Researcher: How does a small protein hold on to helices rich in leucine, valine and alanine while also satisfying the polar side chains among them and the loop nearby? That is the problem posed by this site on a winged helix-turn-helix transcriptional regulator from Micrococcales.

The target sequence is: MTAETSRATAPDADLDTAVDVLRLLADRTRLAILGLLHDGELSVGAIAEHLARPVPAVSQHLAKLRGGRLVTTRRDGATVYYRMANEHIDALVLNVLHQAEHLRYDRPPHHH

The starting minibinder, 72 residues long, is: SIKNLTEEELEEYAEALLAIVLSGFPEEFTEKMVEELKELVKQADEMGNAIIYGIAMTALEVGEKEVARKNQ

Predicted complex (target, then binder):
Amino acid sequence: MTAETSRATAPDADLDTAVDVLRLLADRTRLAILGLLHDGELSVGAIAEHLARPVPAVSQHLAKLRGGRLVTTRRDGATVYYRMANEHIDALVLNVLHQAEHLRYDRPPHHH
Amino acid sequence: SIKNLTEEELEEYAEALLAIVLSGFPEEFTEKMVEELKELVKQADEMGNAIIYGIAMTALEVGEKEVARKNQ
């Protein structure tokens, strides 16, 4: 059986979007950022603190994630908060990270 | 059947599944596709490919909800 039989009706524009999402997910720092956002929204400063990374480096990754529509933003005064764009992206990221933990450890400690 | 697919074939299948999940066409999931997704998840797990596994598992979750909705 071929993949075409199972997916038959996906529009071409949605395939381009899927490929873009795969490319965004194939980055260690961006996956780590998305994992943090599973638990709720965070500012760039909070993300940078959690990852022990410079704010400018995190900000560049967040811009790519926002441009790819994997995250959205909310402003509260001078602070911008980032969150997962929708439940399907959130579920995808969670399933990827849970499996990656499983492959490294027999009993992953993750509970979200 | 999708048993014993190559990694390239699994990647192509996963891309199509991701497109369906992101497009919001959940009614395309059938009971047959759900059973195929269970096998895909198993093969991705055995291959050690967390990205394909994540895509397949997410598609399975969406497909199981849609099949259950159709059977209400």
């Amino acid at each position: 059986m071929t993949a075409e039989t199972s997916r038959a009706t996906a529009p071409d524009a949605d395939l381009d979007t899927a490929v873009d999402v795969l490319r965004l997910l194939a980055d260690r720092t961006r996956l780590a950022i998305l994992g943090l956002l599973h638990d709720g929204e965070l500012s760039v400063g909070a993300i940078a603190e959690h990852l022990a990374r410079p704010v400018p480096a995190v900000s560049q990754h967040l811009a790519k994630l926002r441009g790819g529509r994997l995250v959205t933003t909310r402003r509260d005064g001078a602070t911008v908060y980032y969150r997962m764009a929708n439940e399907h992206i959130d579920a995808l990221v969670l399933n990827v990270l849970h499996q990656a933990e499983h492959l490294r450890y027999d009993r992953p400690p993750h509970h979200h | 059947s999708i048993k014993n697919l190559t990694e390239e074939e699994l990647e192509e299948y996963a891309e199509a599944l991701l497109a369906i999940v992101l497009s919001g066409f959940p009614e395309e999931f059938t009971e047959k596709m759900v059973e195929e997704l269970k096998e895909l998840v198993k093969q991705a797990d055995e291959m050690g490919n967390a990205i394909i596994y994540g895509i397949a598992m997410t598609a399975l979750e969406v497909g199981e909800k849609e099949v259950a909705r159709k059977n209400q």

Modeller: Nonpolar surfaces need a close fit, and polar groups need partners once they lose their water. All structures and binding effects here come from computation, with nothing measured in the laboratory. Edits are always to the binder, and each mutant is compared with the reference, the best design so far.

Researcher: What comes of I to W at position 51 with Y to N at position 53?

Modeller: The pair is predicted to impair binding. Both edits lie in helix 3, one adding a bulky ring and the other removing one. Neither the start nor this mutant can be placed reliably on the target, so contacts cannot explain the loss.

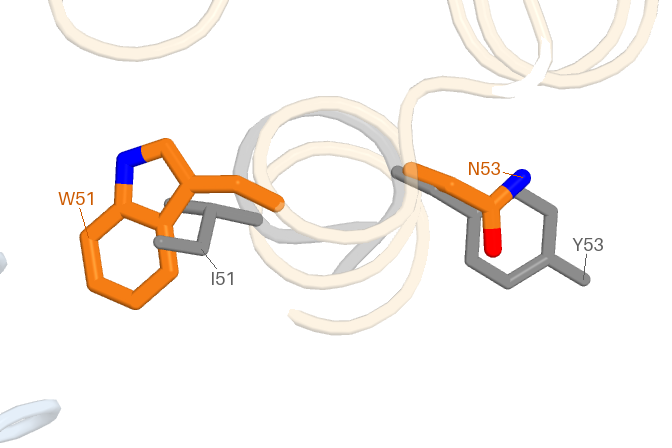
I to W at position 51 and Y to N at position 53 are overlaid, with old side chains gray and new ones orange; target residues, blue in close-ups, are too distant to appear here. Only one of the repeated predictions is pictured each time, with dashes for its possible hydrogen bonds; the description keeps to bonds found in a majority of the models.

Researcher: And I to E at position 51 with E to F at position 61?

Modeller: Predicted affinity falls. Helix 3 gains a charge at one position and trades a charge for an aromatic ring at another. The binding geometry remains uncertain, and either edit could be responsible.

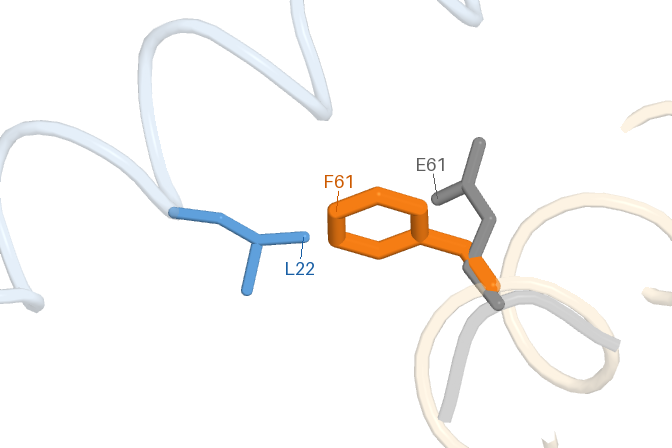
E to F at position 61 is shown in overlay beside target L22.

Researcher: What about I to V at position 51 alone?

Modeller: This mutant is inferior by the score. Valine keeps the branched, nonpolar character but is one carbon smaller. That suggests isoleucine's extra reach is useful, though there are no dependable contacts to confirm it.

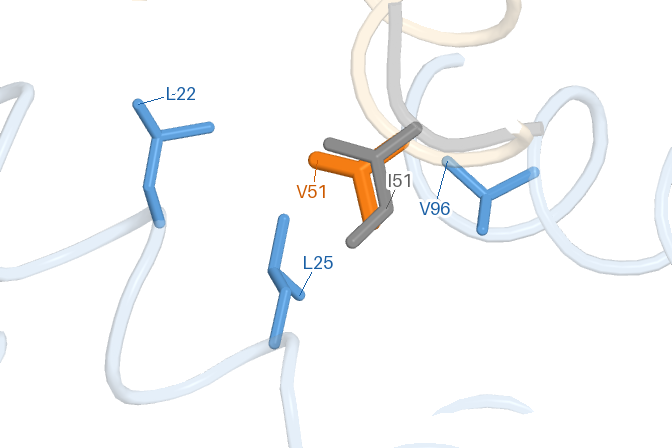
I to V at position 51 appears with target L22, L25 and V96.

Researcher: How does L to I at position 22 fare with M to S at position 57?

Modeller: It is expected to be a weaker binder. Isoleucine brings a branch closer to the backbone of helix 1, while serine replaces a long nonpolar side chain in helix 3. Both generally favor helices less than the residues they replace, which is one possible cause while the complex stays unresolved.

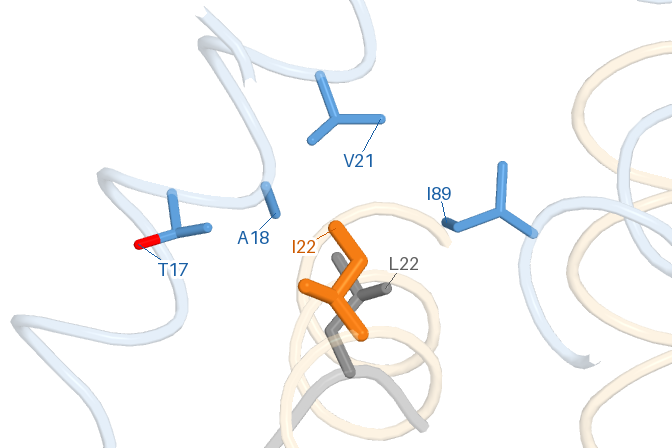
L to I at position 22 is drawn among target T17, A18, V21 and I89.

Researcher: What does D to H at position 45 do?

Modeller: It lowers predicted affinity. A small, negatively charged side chain in helix 2 becomes a larger, mostly neutral ring. With the binder's placement unsettled, no particular interaction can be blamed.

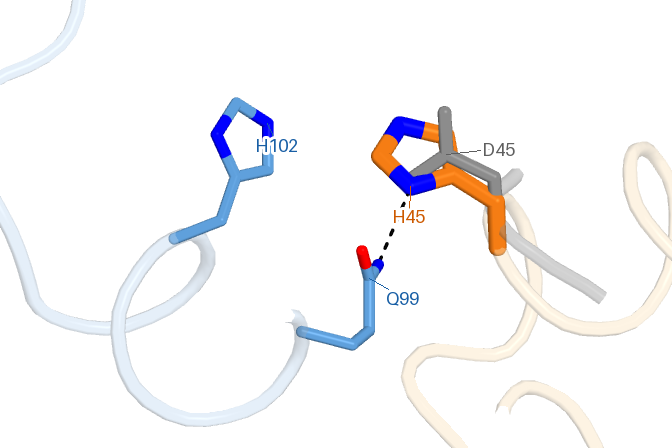
D to H at position 45 is shown near target Q99 and H102.

Researcher: Take Y to F at position 13 together with I to G at position 51.

Modeller: By the score, that combination is inferior. Helix 1 loses a hydroxyl and helix 3 a whole side chain. Glycine may loosen the helix, but the edits are not separated and the docking is still doubtful.

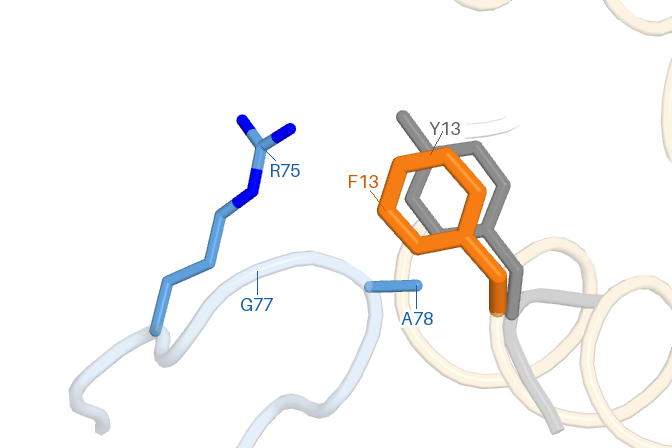
Y to F at position 13 is overlaid near target R75, G77 and A78.

Researcher: And D to L at position 45?

Modeller: Leucine is predicted to impair binding, again without a trustworthy arrangement on the target. Since both histidine and leucine lose ground, aspartate's charge or small size may matter here. The start remains the reference.

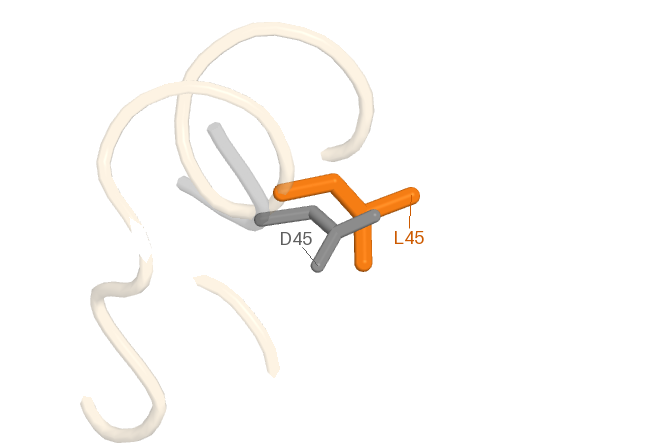
D to L at position 45 is overlaid, with no target residue near enough to draw.

Researcher: What happens with F to R at position 25?

Modeller: Predicted affinity rises sharply, and this mutant becomes the reference. The binder now takes a well-defined position on the target, yet R25, in the loop after helix 1, has no consistent partner there, so direct contacts do not explain the gain. A charged, flexible side chain may suit this loop better than an oily ring.

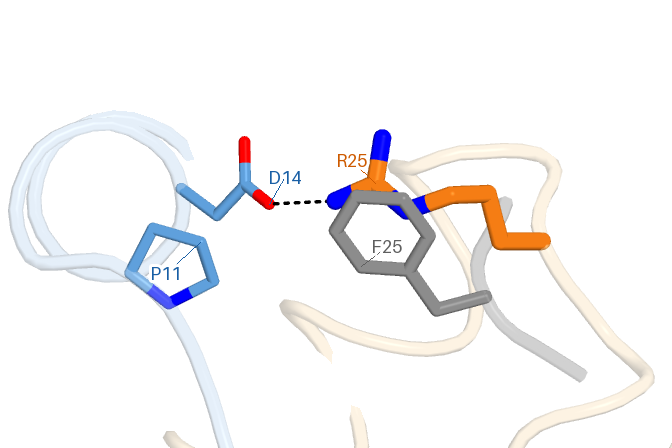
F to R at position 25 appears with target P11 and D14.

Researcher: With R25 carried forward, what about M to F at position 57?

Modeller: Predicted binding is about the same, so methionine stays. Either side chain rests against target N95. Elsewhere, binder Y13 gains contact with target R7 and A8, and binder A16 with target A8, without evident benefit.

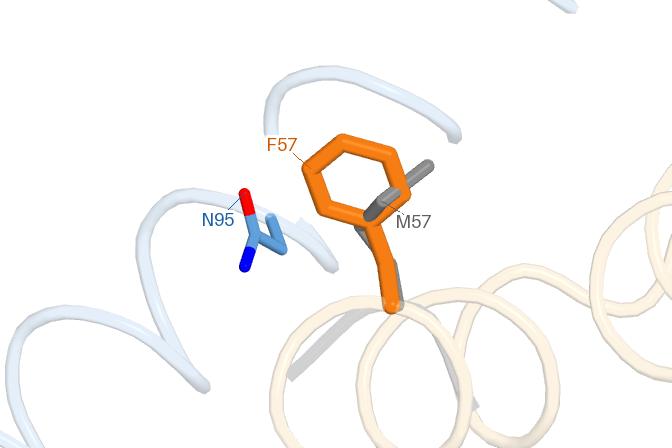
M to F at position 57 is drawn beside target N95.

Researcher: How about T to H at position 58?

Modeller: The mutant is expected to be a far weaker binder. In helix 3, T58 does two jobs, fitting against target L92 and hydrogen bonding to target N95. With histidine, the binder loses its defined placement. The ring is probably too large for a spot suited to threonine's compact methyl and hydroxyl.

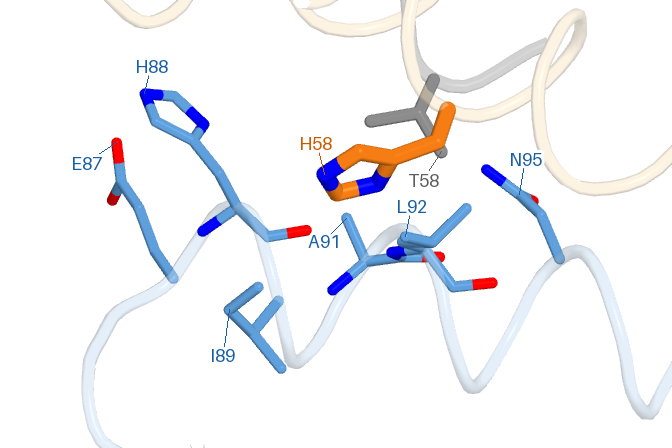
T to H at position 58 is overlaid near target H88, A91, L92 and N95.

Researcher: What follows from Y to A at position 53?

Modeller: Predicted affinity falls. Alanine still meets target Q99, as tyrosine does, but binder D45 loses its hydrogen bond to that glutamine. Binder L22 also parts from target I89, while binder I51 reaches target A26. The ring may help hold the surrounding interface in register.

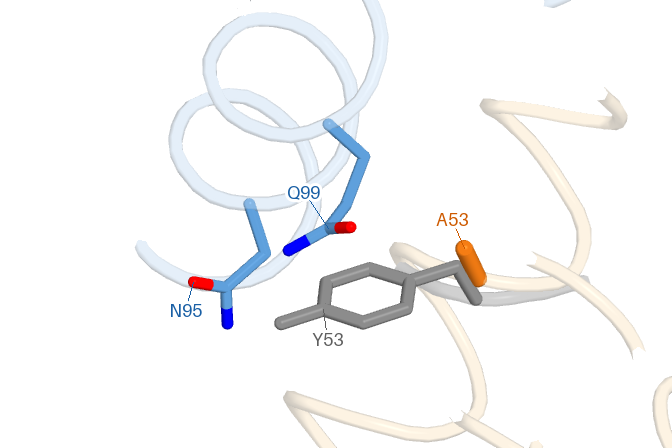
Y to A at position 53 is shown with target N95 and Q99.

Researcher: And V to N at position 21 with A to N at position 50?

Modeller: Together they are predicted to impair binding severely, leaving no reliable complex. In the reference, V21 in helix 1 lies against target H88, and A50 in helix 3 against target Q99 and A100. Burying polar amides at these close contacts is plausibly costly, though the share of each is unknown.

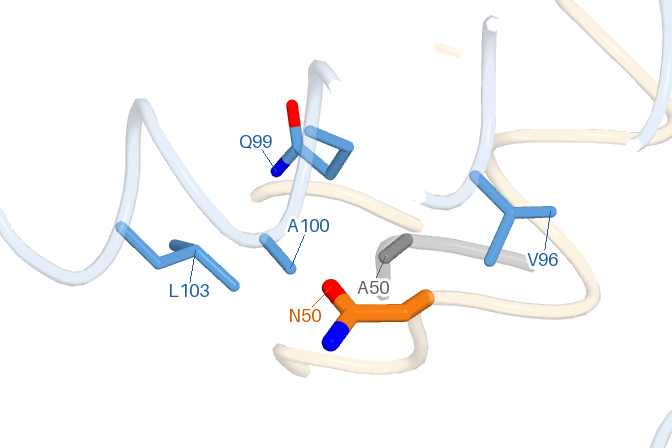
A to N at position 50 appears among target V96, Q99, A100 and L103.

Researcher: What does E to V at position 15 do?

Modeller: It is superior by the score and gives the new reference. The glutamate in helix 1 sits against target V19, whereas valine lightly brushes target L15, A18, V19 and L22. All are nonpolar, so removing a charge from their midst is the likely benefit. Binder Y13 and A16 also gain contacts with the target loop, but the same ones accompany F57 without helping.

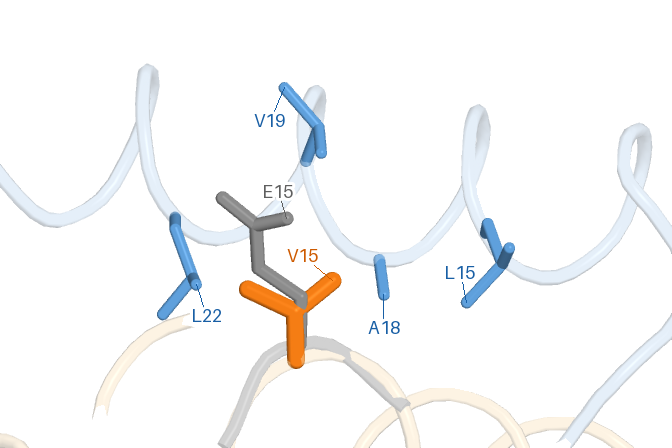
E to V at position 15 is drawn with target L15, A18, V19 and L22.

Researcher: On that background, what about E to M at position 9 with G to Q at position 54?

Modeller: Predicted affinity falls steeply, and the binding geometry becomes uncertain. Binder E9, in helix 1, has no lasting target contact, while G54 in helix 3 grazes target L92, N95 and V96. Crowding by glutamine is the likelier cause, since glycine lets helices approach closely, but this mutant does not isolate it.

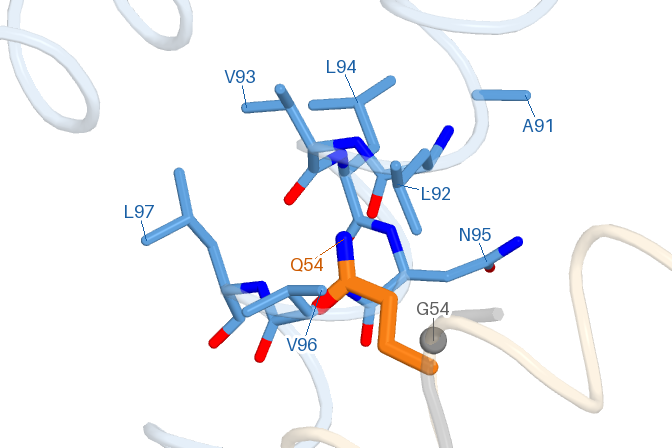
G to Q at position 54 is overlaid beside target L92, N95 and V96.

Researcher: How does Y to F at position 53 compare?

Modeller: It is about level by the score, and the reference stands. Phenylalanine keeps the contact with target Q99. Taken with the loss for alanine, this suggests that the ring matters and the hydroxyl is dispensable.

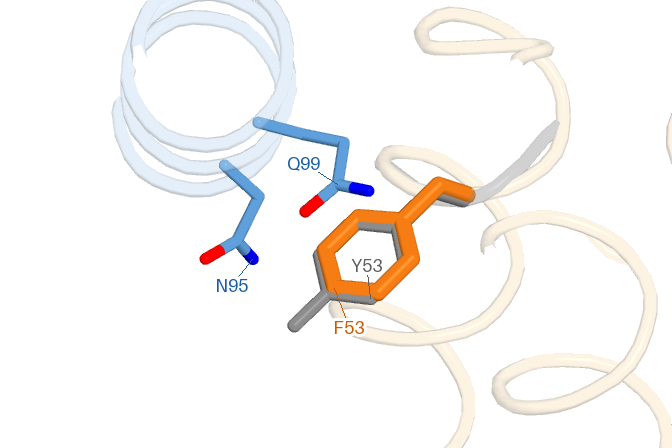
Y to F at position 53 appears beside target N95 and Q99.

Researcher: Consider L to Y at position 17 with I to A at position 55.

Modeller: The pair is predicted to improve binding, and both edits enter the reference. In helix 1, Y17 keeps leucine's contact with target A8 and adds a hydrogen bond to the backbone of target S6. In helix 3, A55 retains target L22 but gives up L92.

Their neighbors adjust too. Binder I51 gains target L22 and L25, binder L22 exchanges target I89 for A18, and binder Y13 loses target A8. Tyrosine may anchor the loop while alanine lets the helices settle, but neither can take the credit alone.

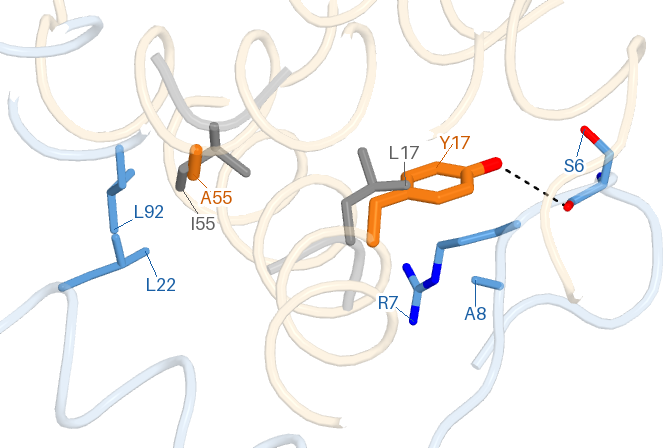
L to Y at position 17 and I to A at position 55 are shown with target S6, R7, A8, L22 and L92.

Researcher: What about A to P at position 50?

Modeller: Predicted affinity hardly moves, so alanine is kept. Proline preserves the contacts with target Q99 and A100 and adds L103. Its ring is probably tolerated because this position lies near the start of helix 3, where proline disturbs backbone hydrogen bonding least.

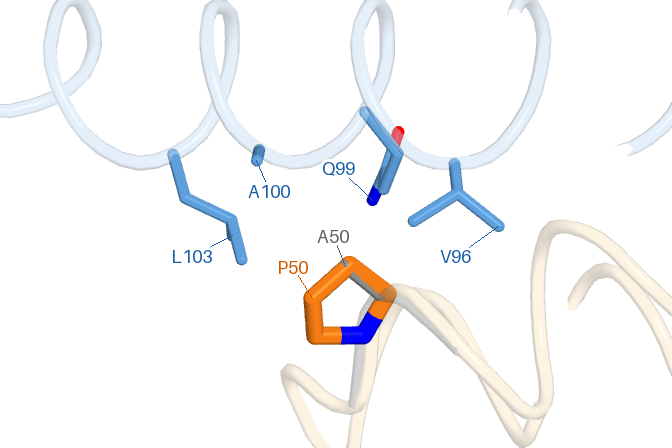
A to P at position 50 is drawn among target V96, Q99, A100 and L103.

Researcher: And G to A at position 48?

Modeller: That mutant is far inferior by the score. G48, in the loop before helix 3, only skims target L103, yet with alanine the binder can no longer be placed with confidence. The turn may need backbone angles that favor glycine, or there may be no room for a methyl group.

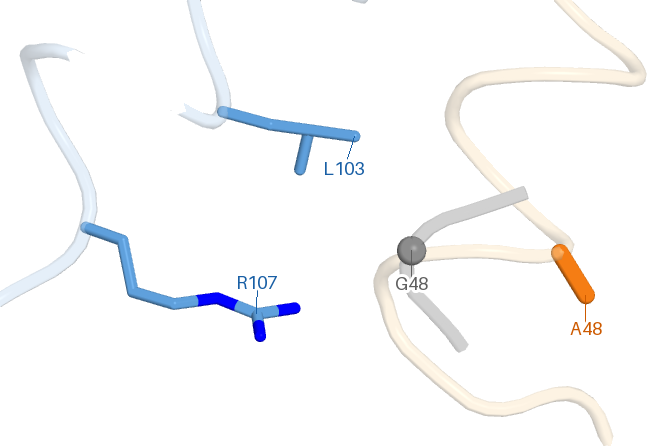
G to A at position 48 is overlaid near target L103 and R107.

Researcher: What comes of K to I at position 32?

Modeller: Expected binding is essentially unchanged, and lysine stays. Both side chains lean on target S6 from helix 2, which suggests that this contact does not depend on a positive charge.

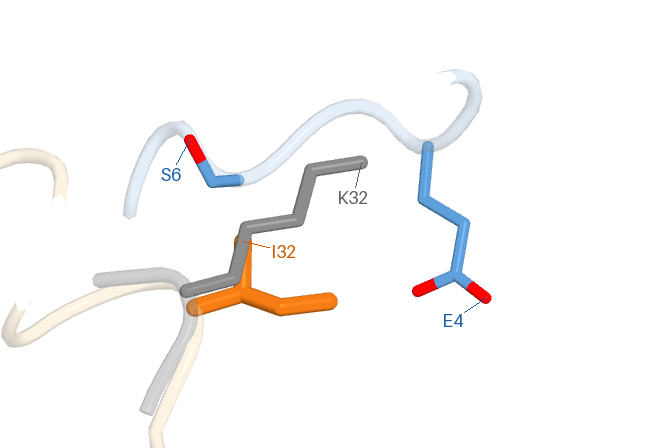
K to I at position 32 appears with target E4 and S6.

Researcher: Which design is best overall?

Modeller: It carries E to V at position 15, L to Y at position 17, F to R at position 25 and I to A at position 55. Its interface is confidently modelled, and it is expected to be a far stronger binder than the start.

Its sequence is: SIKNLTEEELEEYAVAYLAIVLSGRPEEFTEKMVEELKELVKQADEMGNAIIYGAAMTALEVGEKEVARKNQ

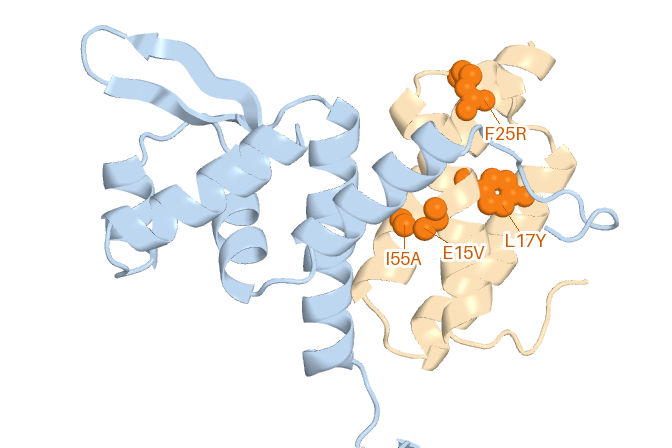
The whole final complex shows the target in pale blue, the binder in pale orange and the side chains that differ from the start as orange spheres.

Researcher: So what does this target want from a binder?

Modeller: The predictions favor a nonpolar face built from helices 1 and 3. Binder V15, L18, L22, I51 and A55 together cover target A18, V19, V21, L22, L25 and V96, with isoleucine preferred over valine at position 51. Binder V21 meets target H88, and an aromatic ring at position 53 suits target Q99.

Around that face, they favor polar groups with partners. Binder T58 and E61 hydrogen bond to target N95, binder D45 to target Q99, and binder Y17 and E36 to target S6. Arginine is strongly preferred over phenylalanine at position 25, and in the final model it forms a salt bridge with target D14, although its benefit appears before that contact does.

There is some freedom in the binder, with proline tolerated at position 50, phenylalanine at 57 and isoleucine at 32. The predictions argue against glutamate at position 15, replacing D45, and adding bulk at G48 or T58. On the less certain evidence of paired edits, they also favor keeping G54 and avoiding asparagine at positions 21 and 50.